# Side-chain chemistry of a minibinder against human Hikeshi

This site on human Hikeshi (HIKESHI) asks a binder to cover nonpolar side chains on strands and loops while also accommodating the exposed backbone groups and acidic residues beside them. Covering a polar group costs it its water, so shape and hydrogen bonding have to be solved together. All structures and binding changes here are computed predictions, not experimental observations.

Target sequence: MFGCLVAGRLVQTAAQQVAEDKFVFDLPDYESINHVVVFMLGTIPFPEGMGGSVYFSYPDSNGMPVWQLLGFVTNGKPSAIFKISGLKSGEGSQHPFGAMNIVRTPSVAQIGISVELLDSMAQQTPVGNAAVSSVDSFTQFTQKMLDNFYNFASSFAVSQAQMTPSPSEMFIPANVVLKWYENFQRRLAQNPLFW

Starting binder: SVEELAEEIRLALEYVQRIYERAKKLLEQGDVEKALMRLQLAYKWAKIALERAQELGLTELIEEAQELIQQIEELMEKIRESQ

Computed backbone of the complex, before any changes:
Amino acid sequence: MFGCLVAGRLVQTAAQQVAEDKFVFDLPDYESINHVVVFMLGTIPFPEGMGGSVYFSYPDSNGMPVWQLLGFVTNGKPSAIFKISGLKSGEGSQHPFGAMNIVRTPSVAQIGISVELLDSMAQQTPVGNAAVSSVDSFTQFTQKMLDNFYNFASSFAVSQAQMTPSPSEMFIPANVVLKWYENFQRRLAQNPLFW
Amino acid sequence: SVEELAEEIRLALEYVQRIYERAKKLLEQGDVEKALMRLQLAYKWAKIALERAQELGLTELIEEAQELIQQIEELMEKIRESQ
């Protein structure tokens, strides 16, 4: 059903059901997070005529949850990137999560997904600085992922002087990985949607 | 992979089960309208889960979805008969 992704972290795919129509992902160390991706996994869509309102929740100075409407995911737009770095001191939004008493540590925020009728969602207004161009933010996220992959893969490169060949092992020359990385970066910069 | 698709269907059925149990509690409290709203949501997702399980030939998940759909339908029928 739902997925939640932060750059440099494992994707979350098992949302906690906190009400019949409300689902939550925990975001530990949320102060270090600038962007979050919320998406539909694709096997189980929303029922017809329904979609998901996406909220961000963080504890205020009193430890009370502050909820802010980030935007929406639907069967027609099954993924979205949200900027949360500017929201950590913003005003709360009206929200359907009510007075949910979820015990949290001070460093843990939440992404909430409320399953609602599309007509009801159309009347809601997200916080003004949460919506990010999906193209620009996805490109930045993808660039950080590619940098991470390159650094990881290049850490496995060995000099020819250190190699003891094993017949059962296969090696990729480090320059092949670099060439792929540079080509993909260039194509992404020219057209963020080429993929 | 078929395994990842099966896990998503299984998780959806777990969510549907919890919606069904909440609807039963709402009926015990006399909240018939709220209970029916939950049952309609549970029914829609259970039918989708059944369709996906059938497309993938996942026999155990087909049976789980069919049983849950039957329970939901029986409870909705009881509500309609009591009105």

The 83-residue binder meets the site with its first two helices. Each mutant is made from and compared with the baseline, meaning the best design so far. All mutations are in the binder.

1. R18I replaces a helix 1 arginine that rests against the target's Q17. With this mutation, the binder is predicted to bind less readily. The mutant has no reliably modelled position on the target, so its contacts cannot be read. A short, branched isoleucine may be a poor substitute for a long polar chain beside glutamine. R18 stays.

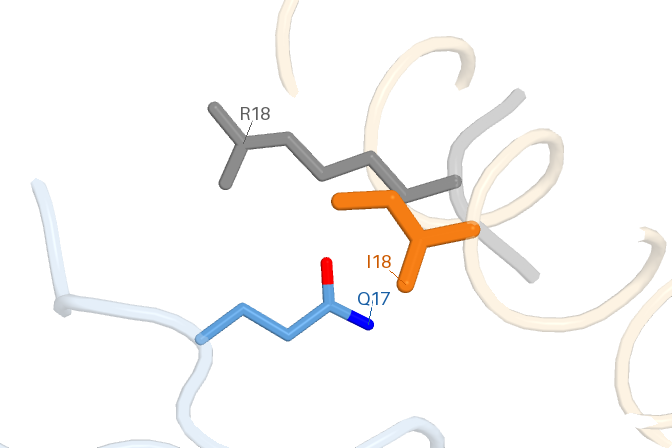
R18I beside the target's Q17, with the old side chain in gray, the new one in orange and the target residue in blue. In every panel, a dashed line is a polar contact in that particular model; some don't hold up in repeat predictions, and the text doesn't count them.

2. M37R changes a helix 2 methionine that has no lasting contact with the target. The prediction classes it as affinity-enhancing. The arginine makes no lasting contact either, so the contacts do not explain the gain. M37R joins the baseline.

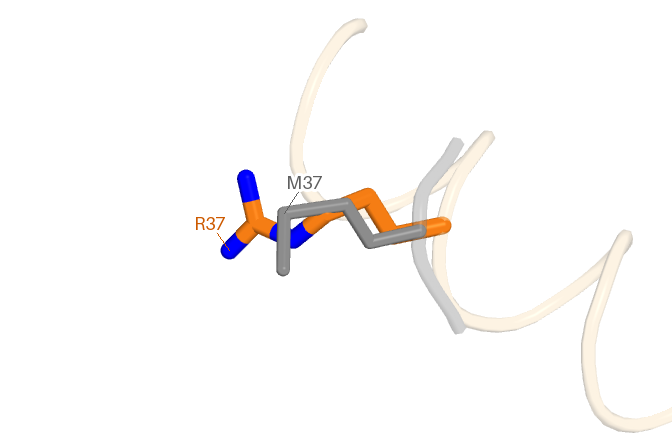
M37R, with no target residue near enough to draw.

3. R22Y alters a helix 1 arginine that pairs with the target's E20 in the starting model but has no stable partner in the current baseline. Under R22Y, predicted binding is essentially unaffected. The tyrosine lies against E20, and the binder's R52 picks up contact with the target's I44. These additions apparently bring little net benefit, and R22 is kept.

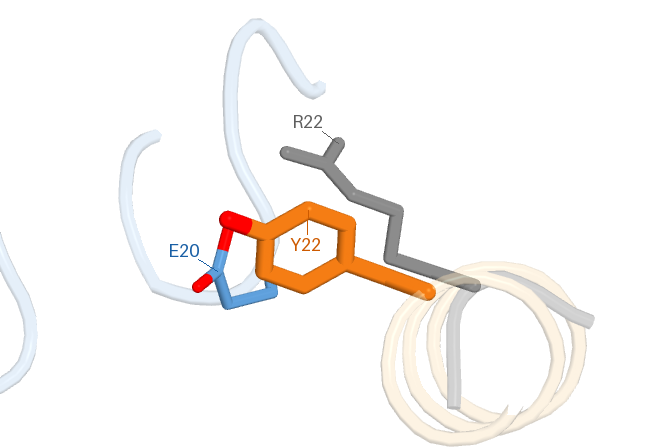
R22Y with the target's E20.

4. I19M swaps a helix 1 isoleucine that touches the target's E20. The complex is then expected to form less readily. Methionine still reaches E20, and binder residues L41 and I48 gain contact with the target's D21 and P47, respectively. However, the binder's W45 loses its hydrogen bond to the target backbone at P45. The longer side chain may shift how the helices sit, at a cost the added packing does not repay. I19 stays.

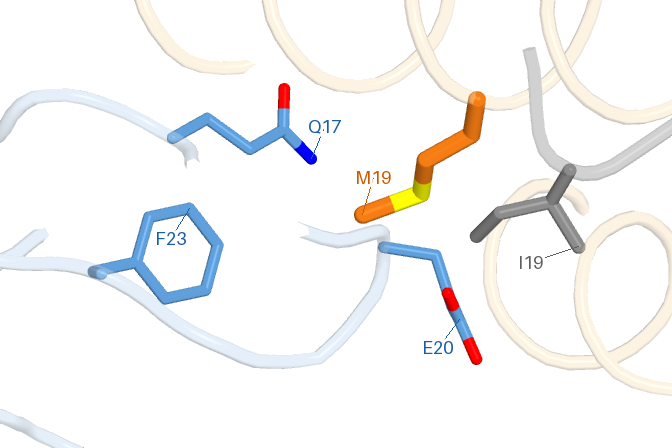
I19M among the target's Q17, E20 and F23.

5. L11R/Y15W/R38A spans both helices. On helix 1, L11 touches the target's A14, while Y15 lies against the target's M1, Q17 and F23 and hydrogen-bonds to its backbone at A15. On helix 2, R38 forms a salt bridge with the target's E20. The binder bearing these mutations is predicted to hold the target less well than the baseline. R11 adds a hydrogen bond to the target backbone at T13, W15 keeps the packing but loses the A15 bond, and A38 touches E20 without a salt bridge. Among other shifts, the binder's W45 loses both its contact with the target's F23 and its bond to P45. The bulkier ring at position 15 may disturb W45, though no single mutation is isolated. None is carried forward.

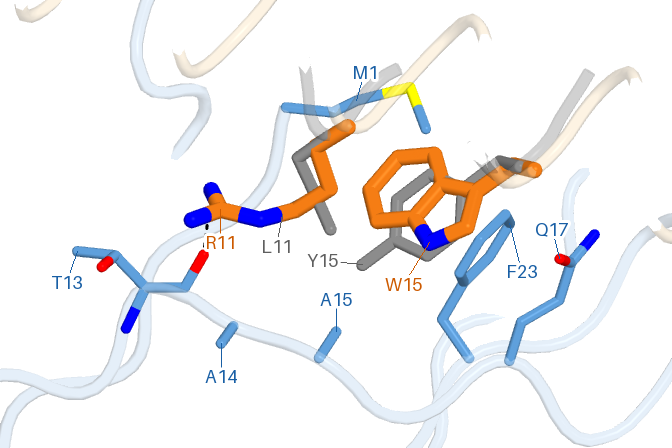
Y15W and L11R with the target's M1, T13, A14, A15, Q17 and F23.

6. E51L replaces a helix 2 glutamate that does not steadily touch the target. It is computed to be affinity-reducing. Leucine finds no partner there either, leaving the loss unexplained by contacts. The glutamate may help the binder's own helix or its solvation, and it is retained.

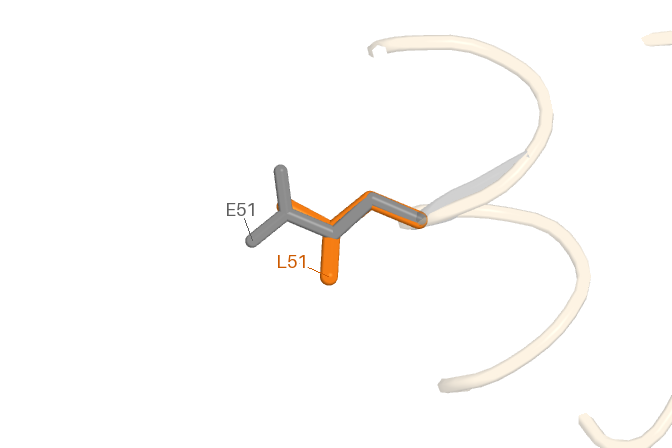
E51L, with the old binder laid onto the new pose and no target residue close enough to show.

7. K44R exchanges a helix 2 lysine lying against the target's P47. Under K44R, modelled binding is worse. Arginine keeps both the charge and the P47 contact, so the cause is not evident. Its broad guanidinium group may fit this edge less well than the slimmer lysine. K44 stays.

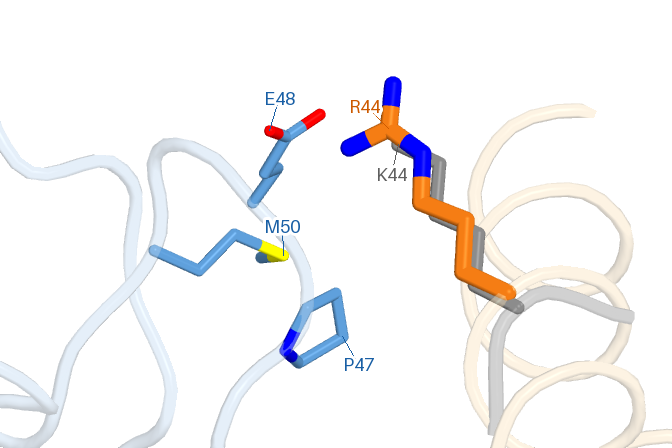
K44R near the target's P47, E48 and M50.

8. L11R/K34E/R38A changes the leucine beside the target's A14, a helix 2 lysine with no regular target contact, and the arginine paired with the target's E20. With these mutations, the complex is predicted to form far more readily. R11 keeps the A14 contact and hydrogen-bonds to the target backbone at T13. E34 has no steady partner, A38 only grazes E20, and the binder's L41 gains contact with the target's D21. The R38 salt bridge thus appears dispensable in this setting. Mutant 5 shares L11R/R38A, so the contrast points to keeping Y15, adding K34E, or both. All three mutations enter the baseline.

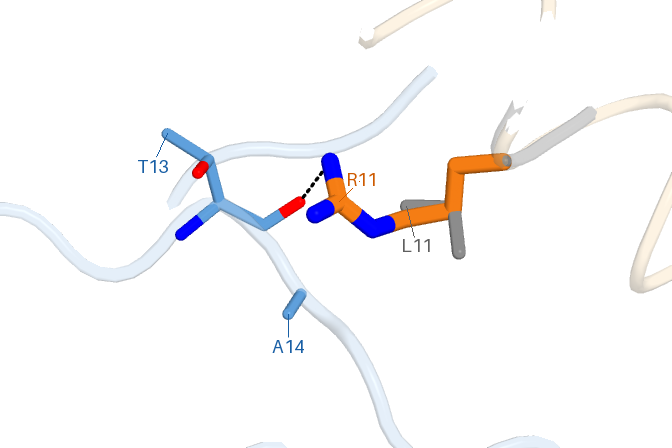
L11R with the target's T13 and A14.

9. E34K/K44I restores lysine at position 34, where glutamate has no stable target contact, and replaces the lysine against the target's P47. This mutant is expected to stick less well than the baseline. K34 has no steady partner and the new isoleucine still meets P47, but the binder's L41 loses the target's M50. Together with K44R, this suggests that lysine's shape suits position 44, although E34K may share the blame. Both mutations are dropped.

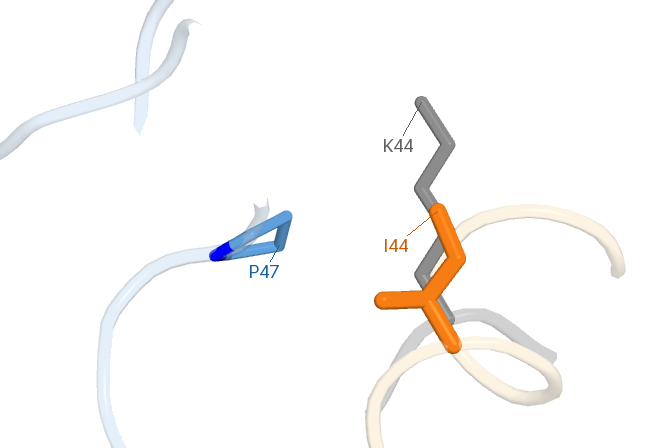
K44I with the target's P47.

10. I19H/E34K combines the same reversion with a change to the isoleucine against the target's E20. Under this pair, predicted binding is far worse. No dependable bound arrangement emerges, so new contacts are unknown. As with I19M, a preference for compact, branched hydrocarbon at position 19 would fit, but the histidine is not tested alone. The baseline stands.

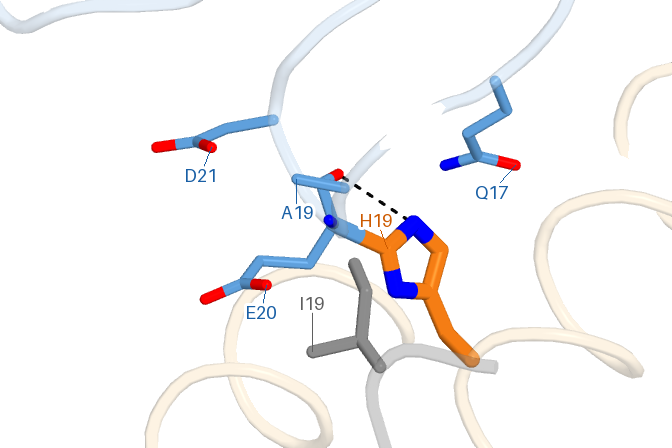
I19H near the target's Q17, A19, E20 and D21.

11. A12G/E34K pairs the reversion with removal of a helix 1 methyl group that nestles against the target's M1 and I44. The binder is now predicted to bind slightly less readily. Glycine hardly reaches either residue, the binder's E8 loses its packing against both, and its L41 loses contact with the target's E20. Glycine probably leaves a small gap and makes the helix more flexible, though its effect is not separated from that of E34K. Neither is kept.

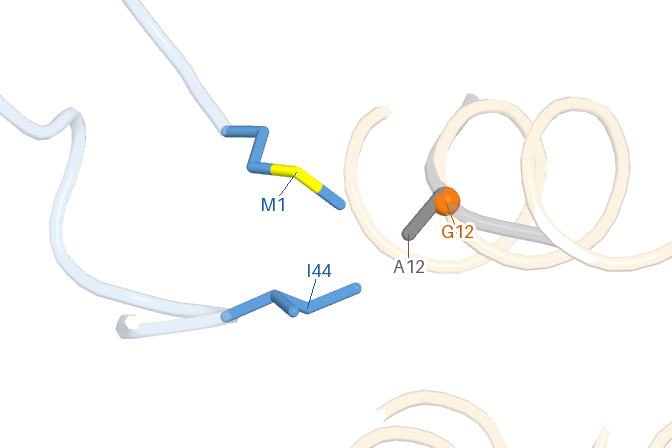
A12G with the target's M1 and I44.

12. E34K/R52Q joins the reversion to a change in the helix 2 arginine that touches the target's T43 and I44 and hydrogen-bonds to the T43 backbone. The pair is computed to be roughly affinity-neutral. Q52 keeps the packing without the hydrogen bond, K34 just brushes the target's E20, and the binder's L41 loses contact with E20. Unless the mutations offset each other, neither that hydrogen bond nor the charge at position 34 seems decisive. This hints that the partners of E34K account for much of the loss in mutants 9 to 11. The baseline is unchanged.

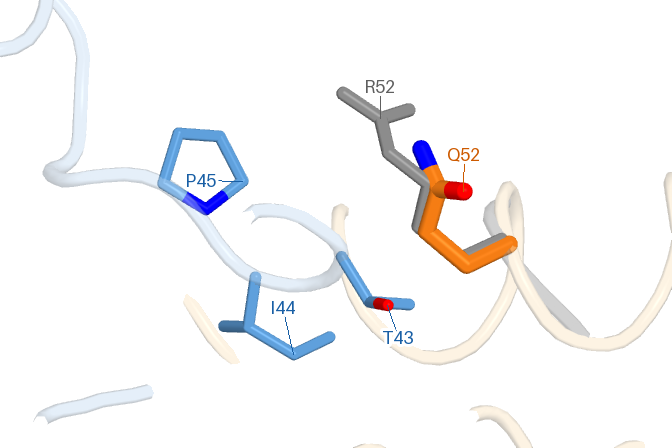
R52Q with the target's T43, I44 and P45.

13. E4Y/L26R changes residues near opposite ends of helix 1, neither in sustained contact with the target. With both in place, the modelled complex forms more readily. Y4 still has no steady partner, while R26 makes a salt bridge with the target's E20. The binder's R22 gives up the salt bridge to E20 that it has in the baseline, and L41 loses contact with that residue. Position 26 may offer a better approach to the carboxylate, but an indirect contribution from Y4 cannot be excluded. Both mutations join the baseline.

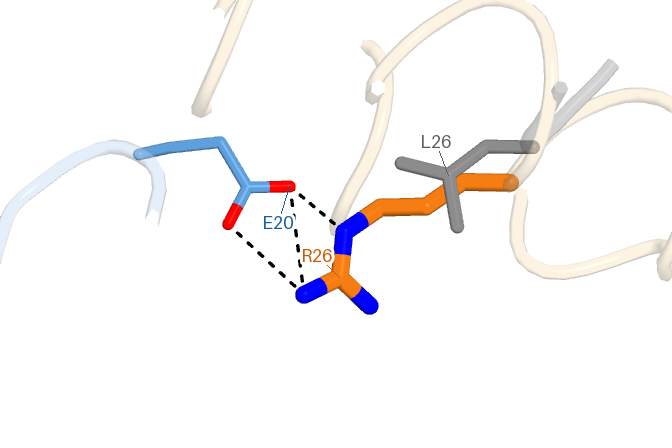
L26R with the target's E20.

14. E8M/A38H/R52L alters both helices. On helix 1, E8 sits against the target's M1, L41, T43 and I44, hydrogen-bonding to the backbone of M1, T43 and I44 and to the T43 side chain. On helix 2, A38 touches the target's E20, and R52 touches T43 and bonds to its backbone. The binder bearing these mutations is predicted to stick far less well than the baseline. Its placement is too uncertain to assign contacts. Methionine cannot reproduce the carboxylate's hydrogen bonds, which is a plausible cause, but added bulk at position 38 or lost polarity at position 52 may also matter. All three are discarded.

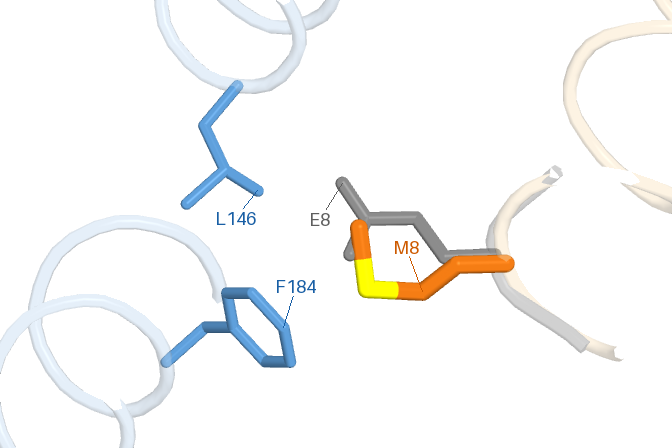
E8M, with the old binder laid onto the new pose and the target's L146 and F184 drawn.

The best design overall is mutant 13, which carries E4Y/L11R/L26R/K34E/M37R/R38A relative to the start. It is predicted to bind far better than the starting binder, and its interface is modelled with confidence.

Final binder: SVEYLAEEIRRALEYVQRIYERAKKRLEQGDVEEALRALQLAYKWAKIALERAQELGLTELIEEAQELIQQIEELMEKIRESQ

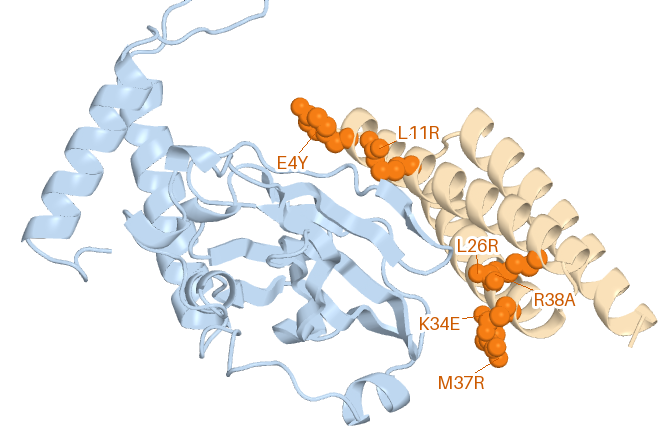
The final complex, with the target in pale blue, the binder in pale orange and the side chains that differ from the start as orange spheres.

The predictions favor a binder that combines nonpolar packing with hydrogen bonds to Hikeshi's exposed backbone. A glutamate at binder position 8 engages the target's M1, T43 and I44, with alanine at 12 filling the space alongside. Tyrosine at 15 and tryptophan at 45 cover the target's M1 and F23 while bonding to its backbone at A15 and P45. The binder's L41 and I48 extend the packing, though their roles, like that of W45, rest on modelled contacts alone.

Around this core, the favored design has arginine at 11 and 18, isoleucine at 19 and lysine at 44. It meets the target's E20 with arginines at 22 and 26 and leaves a small alanine at 38. Position 22 also tolerates tyrosine, and 52 appears to accept glutamine. The predictions argue against isoleucine at 18, methionine at 19, arginine at 44 and leucine at 51. With less certainty, since these come in combinations, they also disfavor removing the carboxylate at 8, glycine at 12, tryptophan at 15, histidine at 19 and isoleucine at 44. Outside the contact surface, at 37 and 51, they favor the charged side chain over the nonpolar one.